Mutating a minibinder against a Pseudorhodobacter DUF4304 protein

The target is a DUF4304 domain-containing protein from Pseudorhodobacter.

Target sequence: MHLPSWLRAFIGRPSPPAPPGVDNAVRMHIAASDPDFPAKREAAVSAVIAAIDEVALHHGFDKKPKSWAKKGALGLVSIHLQRSRFGFYCQINLGFQPASHRAEGPWAQDDFVLLGLFFPPDPSLMEERGTITYLDIFKDEASLAPTMRVLDDLALPWLVAHLTDVEAHNRPMRP

Starting binder: MEEFVEALNSARTYLEFSEVVAEFLREKGEELGISFEGSAFYDSIERVFDEIVPLMSPEARRLKDRFLAALKAAR

Computed backbone of the complex, before any changes:
Amino acid sequence: MHLPSWLRAFIGRPSPPAPPGVDNAVRMHIAASDPDFPAKREAAVSAVIAAIDEVALHHGFDKKPKSWAKKGALGLVSIHLQRSRFGFYCQINLGFQPASHRAEGPWAQDDFVLLGLFFPPDPSLMEERGTITYLDIFKDEASLAPTMRVLDDLALPWLVAHLTDVEAHNRPMRP
Amino acid sequence: MEEFVEALNSARTYLEFSEVVAEFLREKGEELGISFEGSAFYDSIERVFDEIVPLMSPEARRLKDRFLAALKAAR
């Protein structure tokens, strides 16, 4: 298993269980009332970028100004960090641009897929799976670890397979 | 206020809806006299929603009910 070193350190520490379903309304209320939120958000964004840097580098991606990309025989795969309109959360998008213009599977409908598709469905969730809210990072930096594990173990191997396997879009996102 | 309602009606998910509310509160909360103190916050935001309900789409109203229920449960 090739985990980033910061992620292995997080996993090795004792940590409390994640708080059960803190609803997005509560998170947004707390964030809206914090005068330091803009500065804390920028620190959280930097932490997210650093985490993605390590996982992406591990899978051979090159860093670009606003993304990570890897080129192969069948095209180009990419990772994008999409910040929300008002700056309370972000999402990780995965892209594939085939060398030809024929797009298949999820790529026939959209230029990107969300990392959340690699999480199990959970009807108790009040928000999209795999969303990173900055408040969670402020309270516990270990909150990134499950999301980075999904990126490292599931999403990037699936995505990178598109560079060499014309049937990669048929591989299950959650084996 | 018109921009706020328009943004609420345009939200496609609960996550988007919640962010619109949070940004509105950050920008306009003091001007509108909205309390950010614990239990008083719920009462303040409920009053704002009560005034704009007639302008909200049916989907926005469902998201509003969910938002208020979550705040009430967290008090």

All structures and changes in binding described here are computed predictions, not measurements.

1. Should L15G go into an affinity-maturation round? Result: No; it is predicted to undermine binding severely, so the starting design remains the incumbent. L15, in the binder's second helix, rests against target N24, Y89 and T131. With glycine, no reliable pose emerges, so new contacts cannot be read. Glycine removes the hydrophobic side chain and tends to loosen helices, and either could explain the loss.

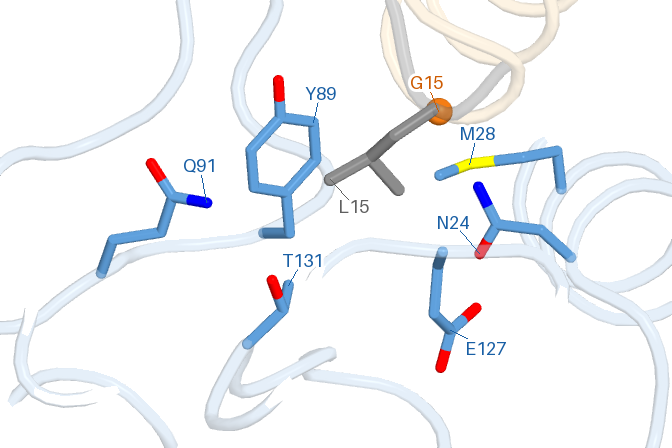
L15G is overlaid on the starting pose near target N24, Y89 and T131, with the old side chain gray, the new one orange and target residues blue. Only one of the repeated predictions is pictured each time, with dashes for its possible hydrogen bonds; only those that persist from model to model count as bonds in the text.

2. What is your verdict on E23Y: a help, a hindrance, or neither? Result: A help to predicted binding, and this variant becomes the incumbent. Both side chains at this helix 2 position touch target F86, but an aromatic ring plausibly suits that neighbor better than a carboxylate does. Binder L25 also gains contact with target A32, while binder R26 reaches P38 and hydrogen-bonds to the D34 backbone.

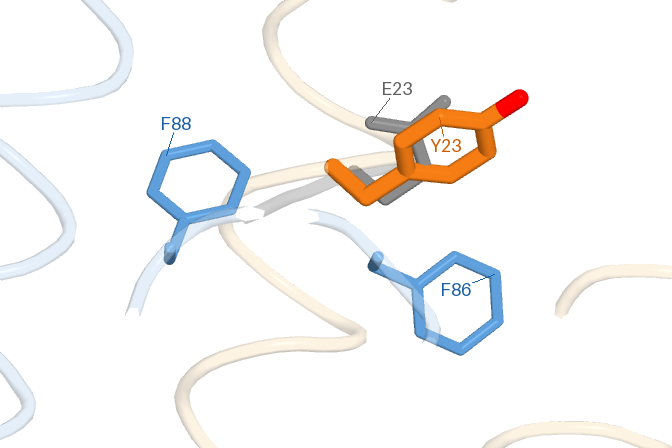
E23Y is shown beside target F86 and F88.

3. Would the A22F variant be preferred over the incumbent for engaging the target? Result: No, the incumbent is predicted to bind better and stays. Alanine in helix 2 meets target M28 and F88; phenylalanine adds A25, H29 and A32. However, binder Y14 and S18 lose target N24, and L25 loses A32. In this setting, the ring may fit only at its neighbors' expense.

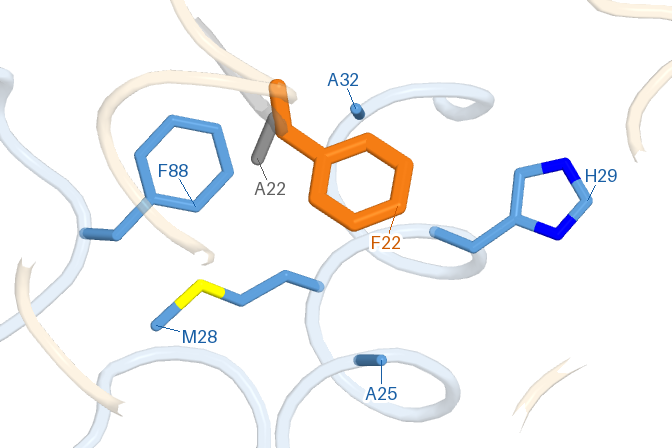
A22F is shown among target A25, M28, H29, A32 and F88.

4. True or false: would T13N/R26L boost affinity? Result: False; predicted affinity goes down, and the pair is dropped. In the loop before helix 2, asparagine makes fuller contact with target E127 than threonine's glancing touch. Leucine at 26 keeps target A32 and F88 but gives up arginine's reach to F37 and P38 and its hydrogen bond to the D34 backbone. Those losses may matter, but neither mutation is tested alone.

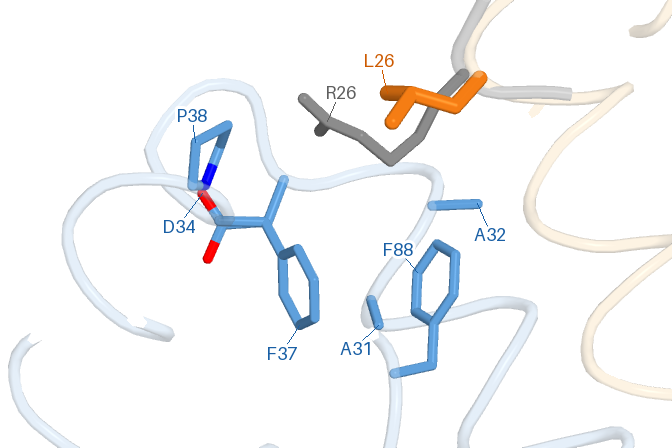
R26L is shown with target A32, D34, F37, P38 and F88.

5. Would you estimate that S18L improves, impairs, or maintains binding? Result: It likely impairs predicted binding greatly, and is discarded. Serine in helix 2 touches target N24, whereas leucine also presses against A25 and M28. Meanwhile, binder Y14 loses N24 and R26 loses P38. The inference is that a bulky side chain here crowds the target's helix and disturbs the fit.

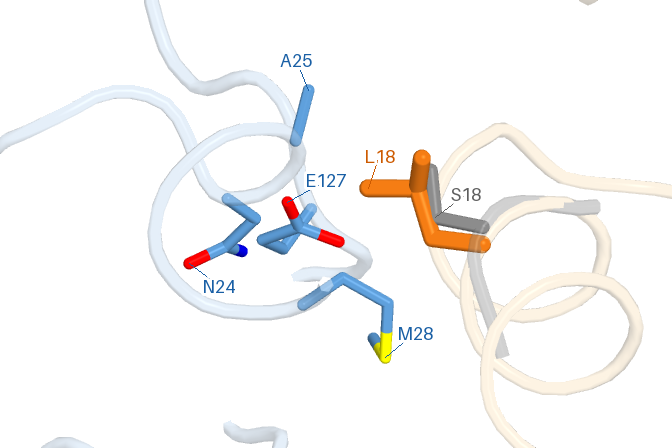
S18L is shown facing target N24, A25 and M28.

6. Does A7D/F67H belong in the next round of maturation? Result: Yes; it seems to boost modelled binding, giving a new incumbent. In helix 1, position 7 trades contact with target F86 for a salt bridge to R85. In helix 4, histidine keeps phenylalanine's contact with target A25 and adds a hydrogen bond to H29. Binder L15 and E19 also pick up target M28. Both polar pairings look sensible, but the credit cannot be divided.

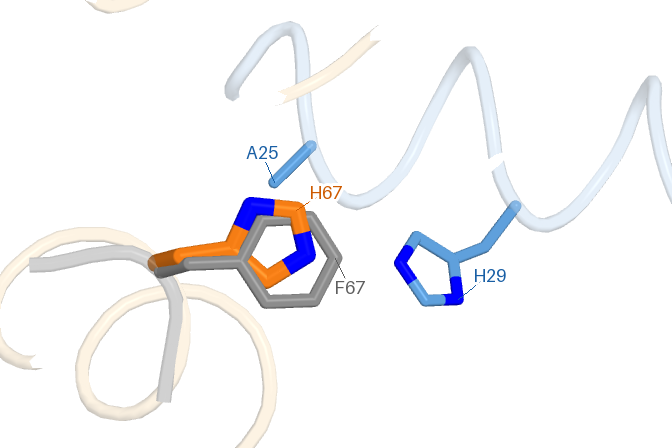
F67H is shown next to target A25 and H29.

7. Is Y23F a help, a hindrance, or neither? Result: Neither, really; predicted binding is about level, and the incumbent keeps Y23. Phenylalanine lies against target F86 just as tyrosine does. This suggests that the ring supplies the benefit at this position and the hydroxyl adds little.

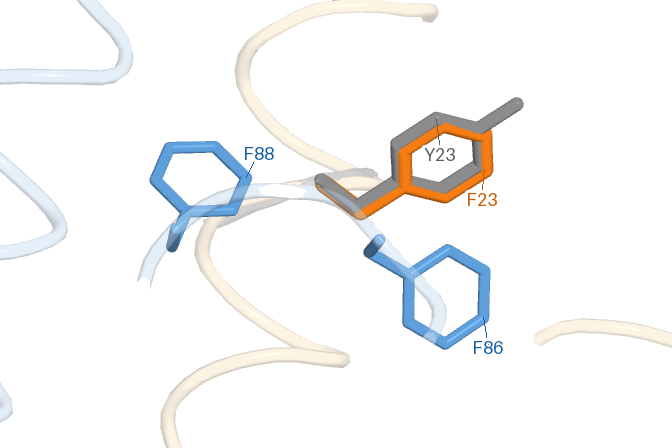
Y23F is shown alongside target F86 and F88.

8. Would L25M engage the target better than the incumbent does? Result: No; neither is predicted to bind better, so L25 stays. Leucine and methionine both touch target H29 from helix 2. They are hydrophobic and similar in size, and the site apparently accepts either shape.

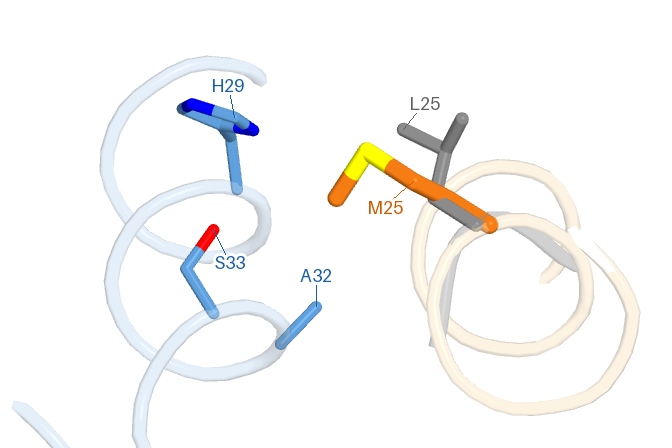
L25M is shown near target H29, A32 and S33.

9. True or false: does E19Y raise affinity? Result: False; computed affinity falls sharply, and the variant is rejected. From helix 2, E19 hydrogen-bonds to target S84 and to the backbone of F86, G87 and F88. Tyrosine retains contact with target M28, F88 and Y89 and forms a hydrogen bond to T133, but abandons the original network. A carboxylate is well suited to a loop's backbone NH groups, a role the ring probably cannot fill.

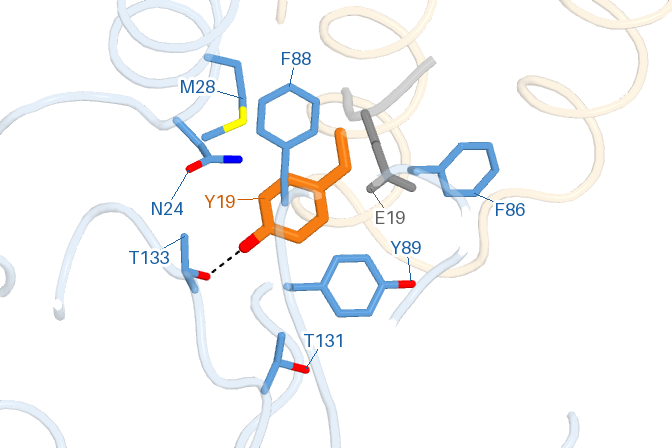
E19Y is shown with target M28, F86, F88, Y89 and T133.

10. Is L15V/E19Q likely to improve, impair, or maintain binding? Result: It is predicted to impair binding heavily, so the incumbent stands. The shorter valine keeps only target Y89, losing N24, M28, E128 and T131. Glutamine preserves the hydrogen bonds to target S84 and the G87 and F88 backbone, but loses the one to F86, along with the negative charge. Either mutation could be responsible, and both positions also fare badly when changed singly.

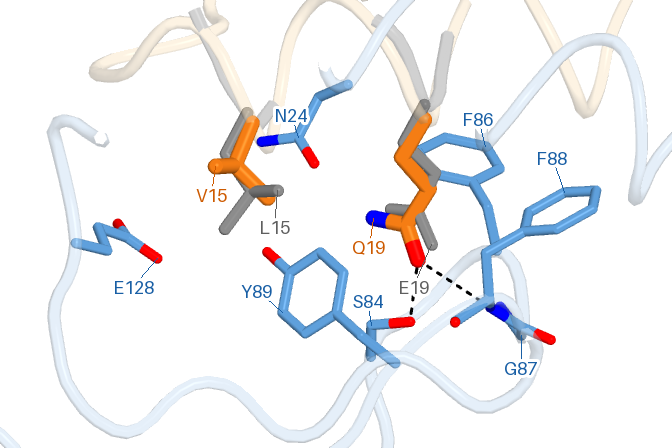
L15V/E19Q is shown with target N24, S84, F86, G87, F88 and Y89.

11. Should Y14F be taken forward for maturation? Result: Optional; predicted binding seems unaffected, and Y14 is retained. Tyrosine, early in helix 2, touches and hydrogen-bonds to target D23. Phenylalanine lacks the hydroxyl and meets A25 instead. The hydrogen bond therefore appears dispensable, perhaps because water can satisfy the aspartate equally well.

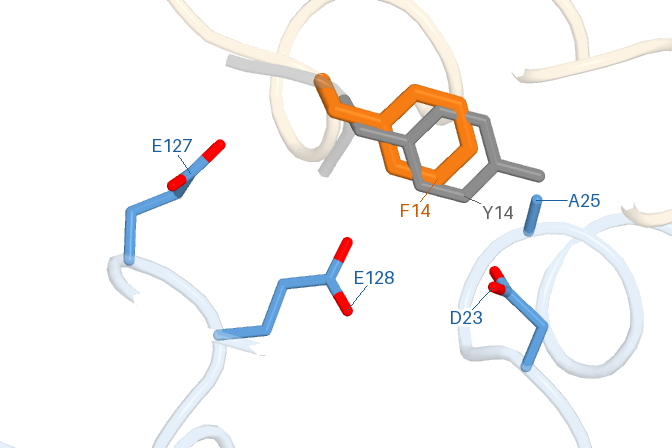
Y14F is shown near target D23 and A25.

12. How would you judge S18I/H67I: help, hindrance, or neither? Result: A hindrance to modelled binding, and it is set aside. Where serine only grazes target A25 and M28, isoleucine leans on both and on N24. Isoleucine at 67 keeps target A25 but cannot hydrogen-bond to H29, and binder E19 loses its bond to the G87 backbone. Crowding at 18 would agree with S18L, although the change at 67 may contribute.

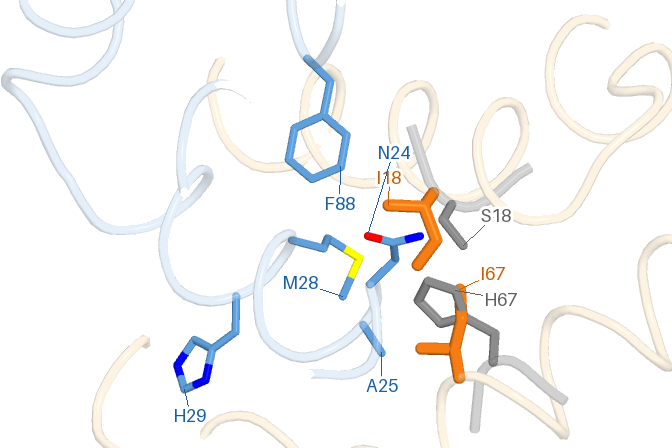
S18I/H67I is shown with target N24, A25, M28 and H29.

13. Is the D7N variant preferable to the incumbent? Result: No; the two are expected to bind about equally, and D7 stays. The salt bridge to target R85 becomes a hydrogen bond to the same residue. A neutral polar partner seems sufficient, so the charge itself probably does little for the gain from A7D/F67H.

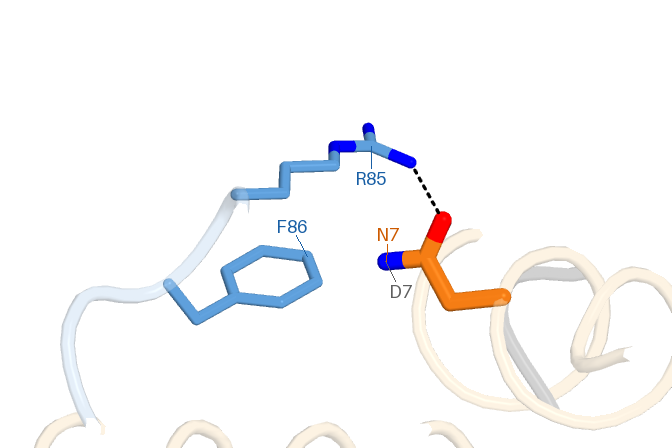
D7N is shown beside target R85 and F86.

14. True or false: would Y14H/R26V strengthen binding? Result: False; predicted affinity stays level, and the incumbent is unchanged. Histidine leaves target D23 for A25, and its backbone hydrogen-bonds to E127. Valine keeps target A32 but loses P38 and arginine's hydrogen bonds to the A32 and D34 backbone. Unless the mutations offset each other, R26 is replaceable, which cautions against blaming T13N/R26L on the missing arginine alone.

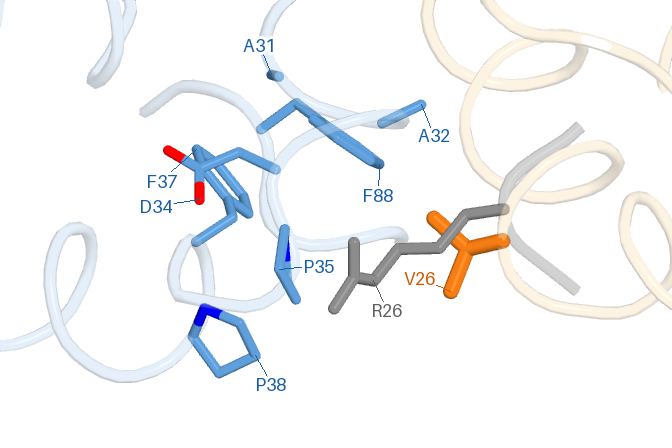
R26V is shown with target A32, D34 and P38.

15. With A7D/F67H now present, would you expect A22F to improve, impair, or maintain binding? Result: It likely improves predicted binding, and is adopted. The ring keeps alanine's contacts with target M28 and F88 and adds A31, A32 and F37, without meeting A25 and H29 as it did earlier. Binder Y14 and S18 now gain target N24, although L15 and E19 lose M28. The changed background plausibly lets the ring settle into a more hydrophobic site.

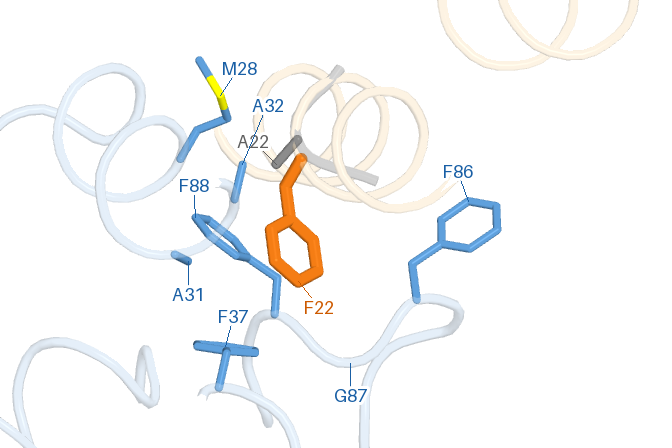
A22F is shown among target M28, A31, A32, F37 and F88.

The best design overall carries A7D/A22F/E23Y/F67H. It is predicted to bind far better than the start, with a confidently modelled interface.

Final binder: MEEFVEDLNSARTYLEFSEVVFYFLREKGEELGISFEGSAFYDSIERVFDEIVPLMSPEARRLKDRHLAALKAAR

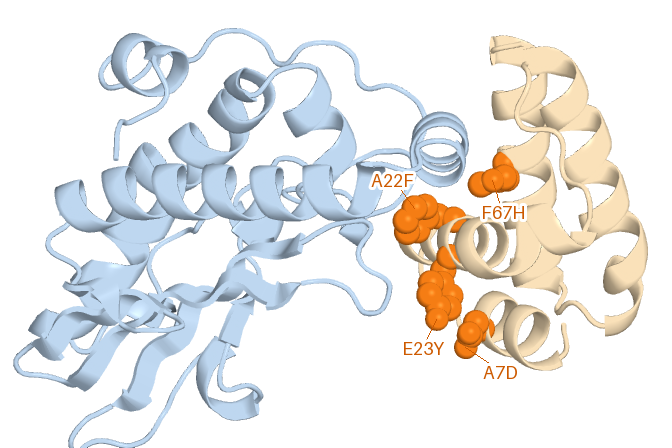
The final complex shows the target in pale blue, the binder in pale orange and side chains that differ from the start as orange spheres.

The predictions favor a binder whose second helix carries most of the interface. They favor glutamate at 19 to grip the target loop from S84 to F88, a full-sized hydrophobic leucine at 15 against target Y89 and T131, and a small residue at 18 beside target N24. Position 23 benefits from an aromatic ring against target F86. Phenylalanine at 22, between target M28, F37 and F88, helps only in the background containing A7D/F67H. That pair is best kept together, with aspartate or asparagine at 7 facing target R85 and histidine at 67 near A25, though the histidine's hydrogen bond to H29 is absent from the final model.

Binder positions 14 and 25 look tolerant of similar side chains, while the evidence at 26 is mixed. The predictions argue against shrinking L15, enlarging S18 or giving up the hydrogen bonds of E19, and against assuming that a side chain helps merely because it touches more of the target.